Q: What surface does the binder cover? The target is a bacterial TIR domain-containing protein, and the binder is a 91-residue minibinder.

The target sequence: MGLCPMRIFLSHKGADKPMVREFKRTLEELGFDPWLDEDAMTAGVELERGILQGFKDSCAAVFFVTPSFQDESYLASEVNYAIQEKRAKQDRFAIVTLVFSDGPSKGIVPDLLKQYVWKEPTSEIEAFRELIRAIPIRVGSPTWK

The starting binder: NKKKKKKVKKQLKKVAGEMKDEKFSKELKKQYKKLDKAIDDDSLSKKEKKKIRKKAIQKAIKMFQKGDSDEDLEVILDFARIVTKYFFENN

A: It covers a largely helical patch, where the target's hydrophobic Leu30, Ile125, Phe128 and Ile132 lie among the polar Thr26, Glu29, Arg129 and Arg133. The binder meets it with its third and fourth helices and the loop between them. Every structure and binding outcome here is a computed prediction, not a measurement. Each variant is built on and compared with the incumbent, the best design so far.

Q: What happens when the binder has glutamate in place of Asp68, valine in place of both Asp70 and Leu77, and tyrosine in place of Arg81?

A: Predicted affinity decreases sharply, and no reliable binding arrangement emerges. In the starting binder, Asp70 hydrogen-bonds to target Ser123, Leu77 rests against target Thr26, Leu30 and Ile125, and Arg81 pairs with target Glu29. Much of the fourth helix's binding face changes at once, so no single mutation takes the blame.

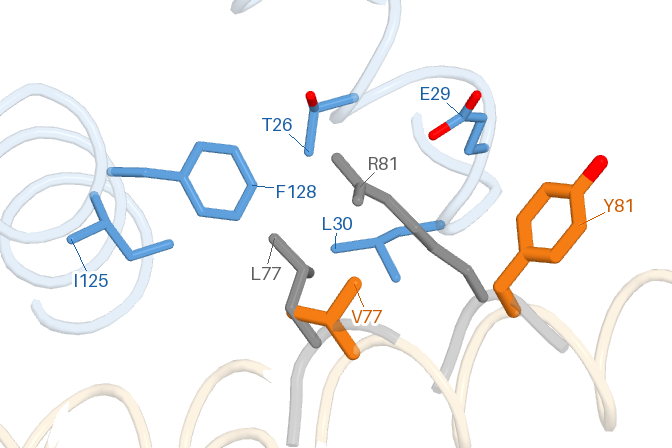
Tyrosine in place of Arg81 and valine in place of Leu77, laid onto the earlier pose, with old side chains gray, new ones orange, and target residues including Glu29 and Leu30 blue. In every panel, a dashed line is a polar contact in that particular model; the text goes by what most predictions agree on, which may be fewer bonds.

Q: And asparagine in place of Asp21, glutamine in place of Lys54 and tyrosine in place of Gln58?

A: This variant is predicted to bind more tightly and becomes the incumbent. On the third helix, Gln58 has no stable partner, whereas tyrosine lies against target Met6, Phe32 and Ile137 and hydrogen-bonds to the backbone of target Gly31. Covering that hydrophobic surface plausibly helps, though the binder also shifts and the mutations are not separated.

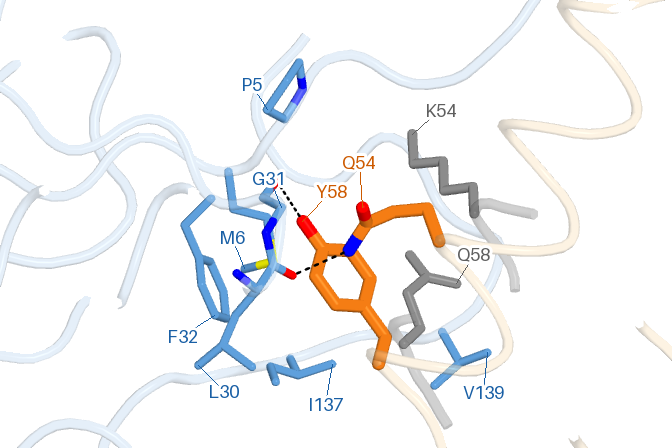
Tyrosine in place of Gln58 and glutamine in place of Lys54 near target Met6, Phe32 and Ile137, with the old binder laid onto the new pose.

Q: What about leucine in place of Ile61?

A: The modelled interface deteriorates. This third-helix position keeps target Phe32 and Ile137 but trades target Leu30 for Leu3. The binder moves, and its Tyr58 loses target Met6 and the Gly31 hydrogen bond, suggesting that different branching unsettles neighbouring contacts.

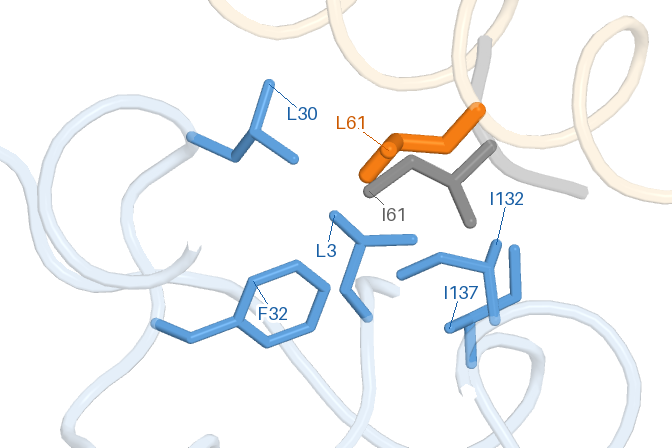
Leucine in place of Ile61, with target Leu3, Leu30, Phe32 and Ile137.

Q: How does valine in place of Thr84 fare?

A: Predicted affinity decreases. Threonine, on the fourth helix, hydrogen-bonds to the backbone of target Glu29. Valine has a similar shape but no hydroxyl, and only rests against that residue. The missing bond may explain why the binder shifts and again loses Tyr58 contacts.

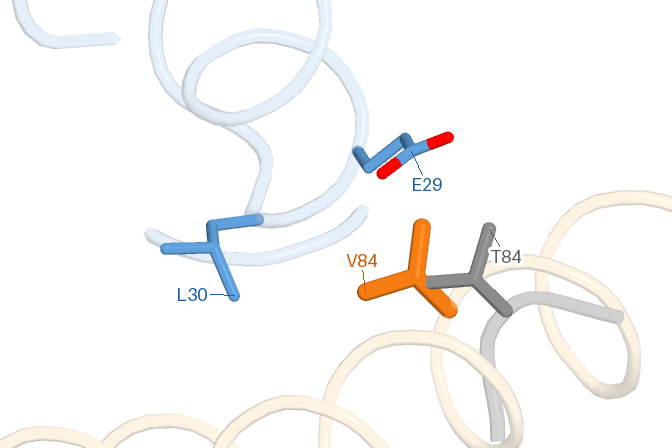
Valine in place of Thr84, beside target Glu29 and Leu30.

Q: Suppose there is leucine in place of both Gln11 and Ile61, threonine in place of Gln65 and tyrosine in place of Glu74?

A: The modelled interface improves, and all four mutations carry forward. In a shifted pose, Leu61 meets target Ile132, while Thr65 sits against target Ile132 and Arg133, bonding to the latter through its own backbone. Tyr74 covers target Ile125, which glutamate only grazes, and a ring plausibly suits that hydrophobic partner better. Leu11 makes no lasting contact. Credit cannot be divided, but leucine at 61, unfavourable alone, is evidently acceptable in this company.

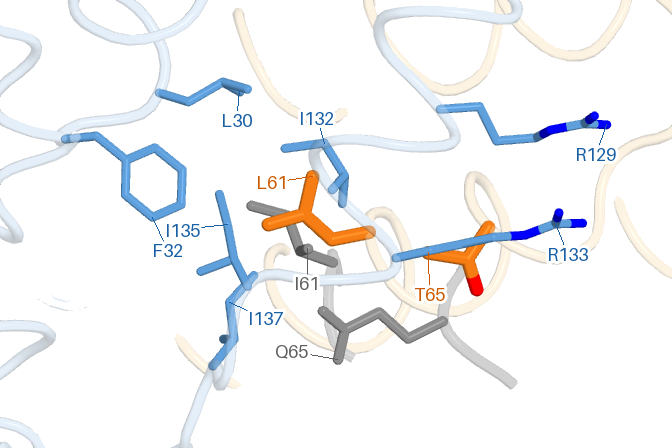
Leucine in place of Ile61 and threonine in place of Gln65, with target Phe32, Ile132, Arg133 and Ile137.

Q: What does leucine in place of Phe87 do?

A: Predicted affinity is essentially unchanged, and the incumbent stays. Neither side chain at this loop position consistently reaches the target.

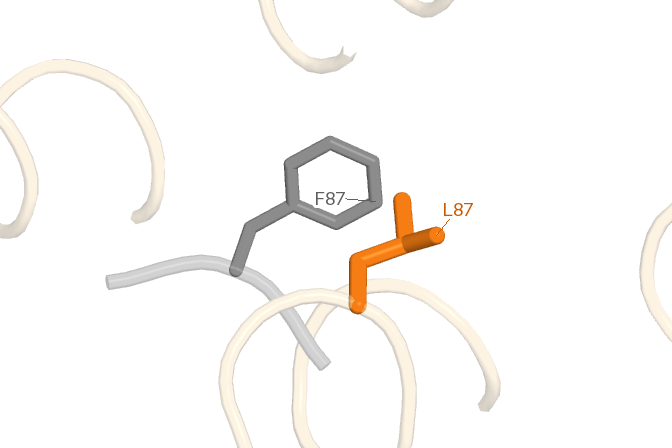
Leucine in place of Phe87, with no target residue near enough to draw.

Q: And arginine in place of Gln54, valine in place of Thr65 and tryptophan in place of Tyr74?

A: The variant is predicted to bind more weakly. Position 54 moves from target Gly2 to Trp144, while the other two keep their partners. The contacts do not explain the decline, although losing threonine's hydroxyl is one candidate.

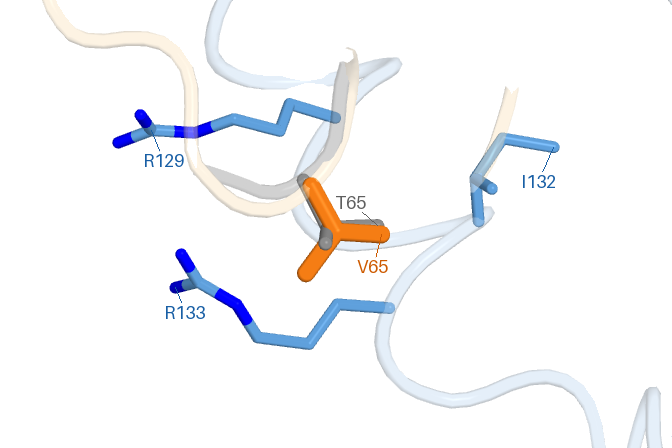
Valine in place of Thr65, with target Arg129, Ile132 and Arg133.

Q: What comes of leucine in place of Arg81?

A: The modelled interface holds about level, so the incumbent keeps arginine. A hydrogen bond to target Thr26 and a salt bridge with target Glu29 give way to packing against Glu29 and its neighbour Leu30. Nonpolar contact seems to compensate for the lost polar bonds.

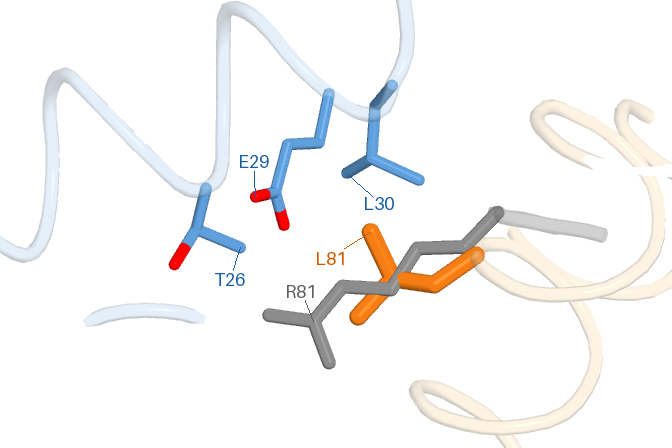
Leucine in place of Arg81, with target Thr26, Glu29 and Leu30.

Q: How about isoleucine in place of Thr65?

A: Predicted affinity decreases greatly. Isoleucine retains the contacts with target Ile132 and Arg133, including the backbone hydrogen bond, so these give no explanation. Perhaps this spot at the end of the third helix, beside a charged arginine, prefers a small polar side chain.

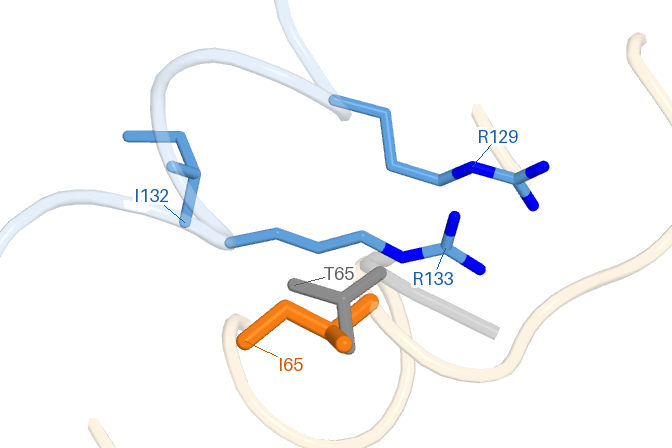
Isoleucine in place of Thr65, near target Arg129, Ile132 and Arg133.

Q: And tyrosine in place of Thr65?

A: It is predicted to bind far more weakly. The same partners remain, and binder Thr84 even regains its bond to target Glu29. By inference, a hydroxyl on a bulky ring is no substitute for compact threonine.

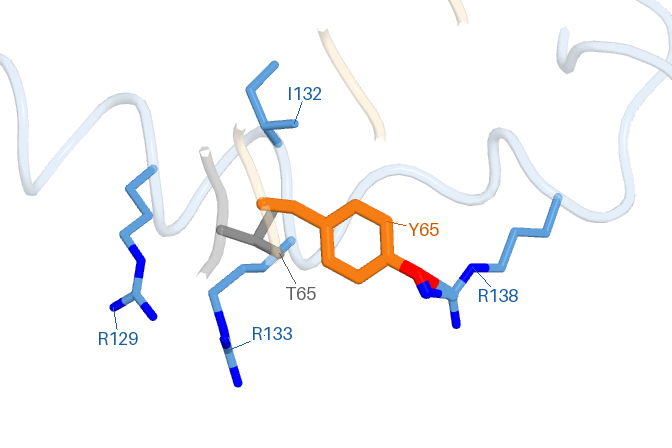
Tyrosine in place of Thr65, with target Ile132, Arg133 and Arg138.

Q: What happens with serine in place of Gln54?

A: Predicted affinity increases, making this the incumbent. Glutamine touches target Gly2, whereas serine nestles against target Trp144 and hydrogen-bonds to its backbone. Binder Ile57, Tyr58 and Leu61 also gather on that tryptophan, with Tyr58 leaving target Val139. The short side chain probably lets this face of the third helix close around the large ring.

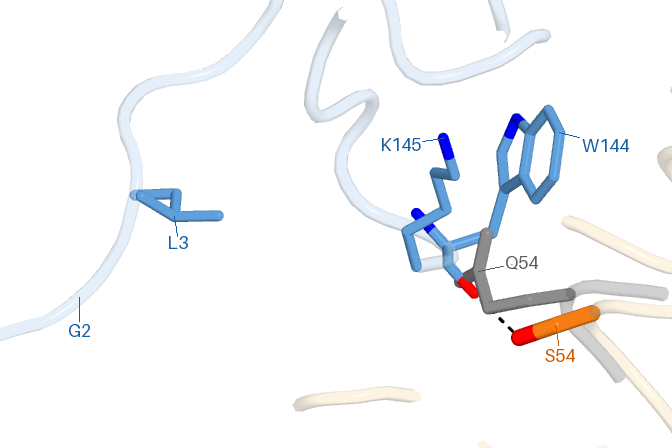
Serine in place of Gln54, with target Gly2, Leu3, Trp144 and Lys145.

Q: What about tyrosine in place of both Arg53 and Gly67, with tryptophan in place of Thr65?

A: The modelled interface deteriorates severely. Trp65 loses target Ile132 and the hydrogen bond to target Arg133. Tyr67 only brushes target Arg129, to which the glycine backbone bonds, and several contacts with target Trp144 vanish. Large rings may crowd the turn between the helices, though none is assessed alone.

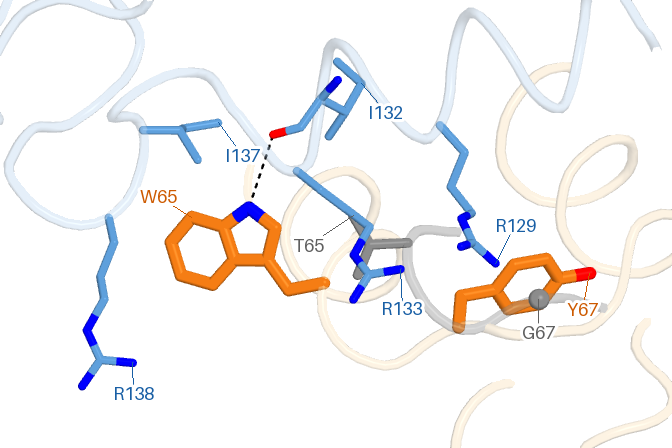
Tryptophan in place of Thr65 and tyrosine in place of Gly67, with target Arg129, Ile132 and Arg133.

Q: With Ser54 now in the binder, what does isoleucine in place of Thr65 do?

A: Again, predicted affinity decreases steeply. Local contacts persist, but binder Ser54 and Asp70 lose their hydrogen bonds to target Trp144 and Ser123, and binder Arg81 loses a salt bridge with target Glu22. The preference for threonine holds in both backgrounds.

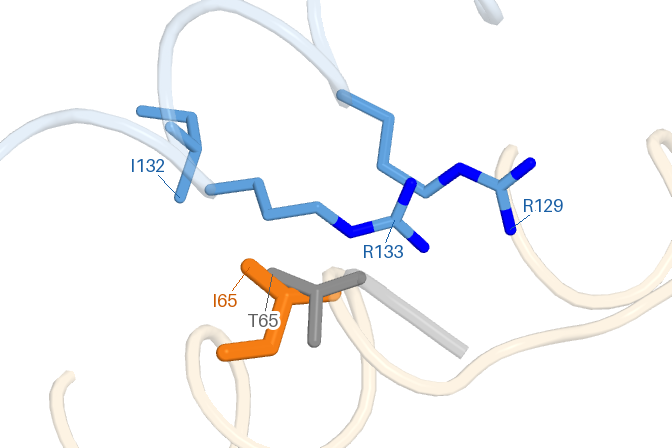
Isoleucine in place of Thr65, beside target Arg129, Ile132 and Arg133.

Q: And glutamate in place of Leu73?

A: This variant is predicted to bind much more weakly. Leucine, on the fourth helix, lies against target Ile125 and Arg129. Glutamate gains a salt bridge with that arginine but gives up the isoleucine, and binder Gly67 and Ser54 lose their hydrogen bonds. A charge pair apparently cannot repay the lost hydrophobic packing.

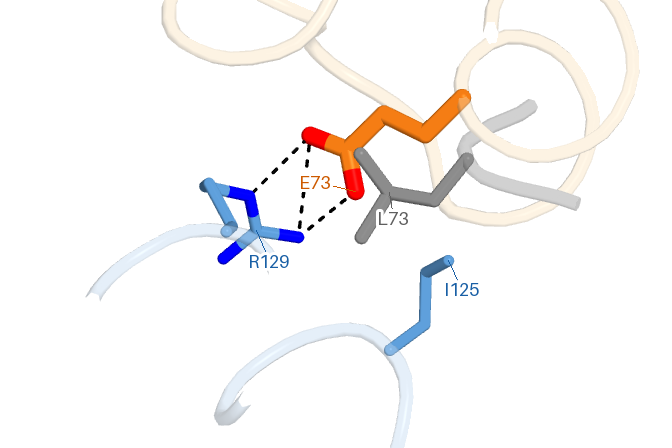
Glutamate in place of Leu73, with target Ile125 and Arg129.

Q: What about the opposite charge, lysine in place of Leu73?

A: There is a large decrease in predicted affinity. Lysine keeps both partners and pairs with target Glu126, but brings its positive charge close to target Arg129. Since both charges fare badly despite new salt bridges, the site probably needs a nonpolar side chain.

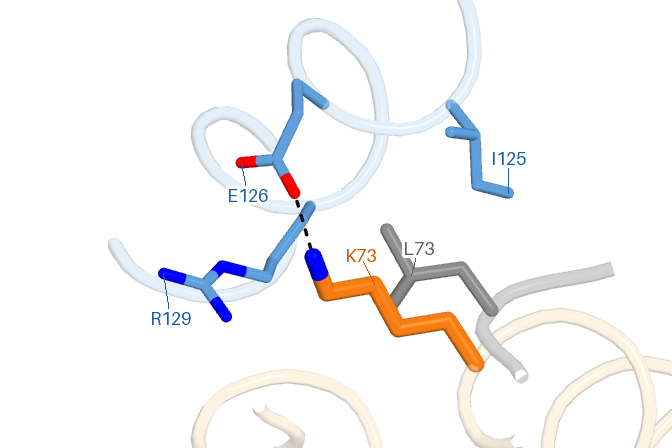
Lysine in place of Leu73, with target Ile125, Glu126 and Arg129.

Q: How does leucine in place of Phe64 fare?

A: The modelled interface deteriorates markedly. From the third helix, phenylalanine spans target Ile125, Phe128, Arg129 and Ile132, of which leucine reaches only Phe128 and Ile132. Some distant contacts with target Trp144 go too. Hydrophobicity alone seems insufficient without the ring's breadth.

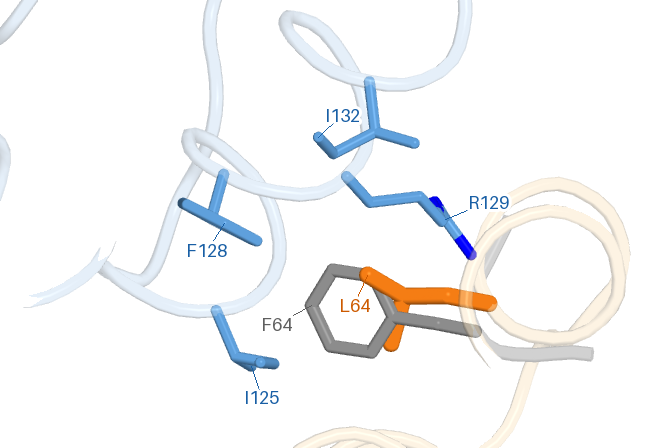
Leucine in place of Phe64, with target Ile125, Phe128, Arg129 and Ile132.

Q: And histidine in place of Asn90?

A: Predicted affinity decreases. Asparagine, in the binder's tail, hydrogen-bonds to the backbone of target Thr143, while histidine finds no stable partner. Even this peripheral bond appears to contribute.

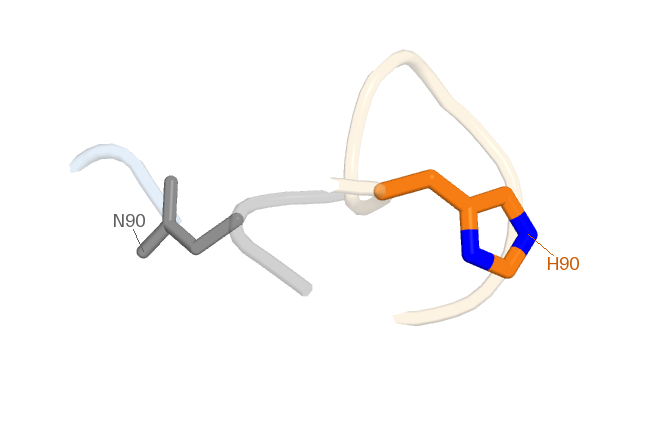
Histidine in place of Asn90, with the old binder laid onto the new pose and no target residue near enough to draw.

Q: What follows from proline in place of both Ser54 and Ile57, asparagine in place of Asp70 and phenylalanine in place of Leu77?

A: The variant is predicted to bind far more weakly, with no dependable placement on the target. Prolines lack the backbone hydrogen that a helix uses, so they may distort the stretch facing target Trp144. Phenylalanine may also overfill leucine's space by target Thr26, Leu30 and Phe128. These effects cannot be separated.

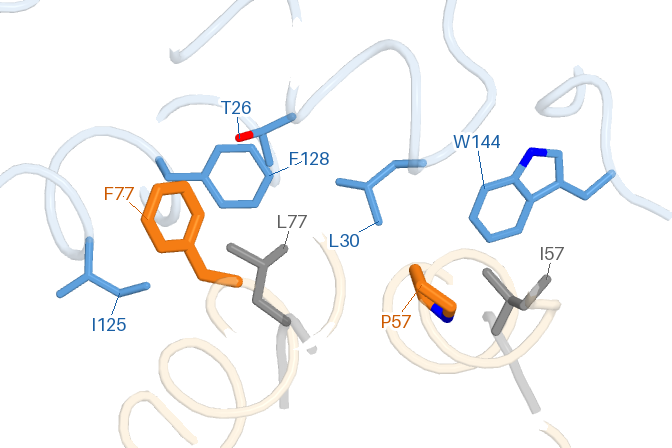
Phenylalanine in place of Leu77 and proline in place of Ile57, with target Thr26, Leu30, Phe128 and Trp144.

Q: What does valine in place of Asp70 do by itself?

A: The modelled interface deteriorates. Valine still touches target Ile125 and removes a negative charge near target Glu126, but cannot hydrogen-bond to target Ser123. Some contacts with target Trp144 also disappear. The bond seems worth more than relief from the repulsion.

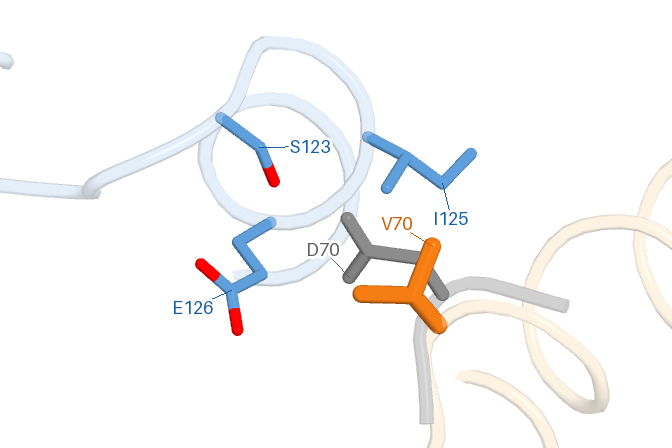
Valine in place of Asp70, with target Ser123, Ile125 and Glu126.

Q: Which design is best overall?

A: The incumbent carrying Ser54, which is predicted to bind far more tightly than the start. It has leucine in place of Gln11 and Ile61, asparagine in place of Asp21, serine in place of Lys54, tyrosine in place of Gln58 and Glu74, and threonine in place of Gln65.

Its sequence: NKKKKKKVKKLLKKVAGEMKNEKFSKELKKQYKKLDKAIDDDSLSKKEKKKIRSKAIYKALKMFTKGDSDEDLYVILDFARIVTKYFFENN

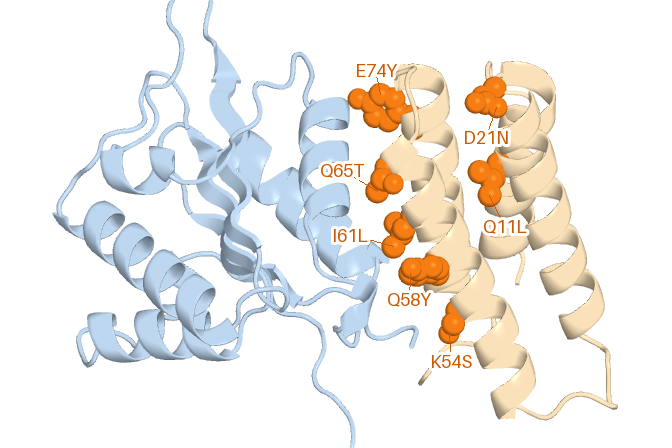
The whole final complex, with the target pale blue, the binder pale orange and side chains that differ from the start as orange spheres.

Q: So what does this target want from a binder?

A: The predictions favor a hydrophobic centre, with a broad ring at binder position 64 and a nonpolar side chain at 73, against target Ile125 and Arg129. Binder Tyr74 and Leu77 extend that surface, though neither is assessed alone. They also favor a small hydrogen-bonding residue at 54, with binder Ile57, Tyr58 and Leu61 packed around target Trp144.

Around these, they favor keeping the binder's compact Thr65, Gly67, Asp70, Thr84 and Asn90, while position 81 accepts arginine or leucine. They argue against charge at 73, a smaller side chain at 64, larger hydrophobic or aromatic residues at 65 and, less certainly, prolines in the third helix.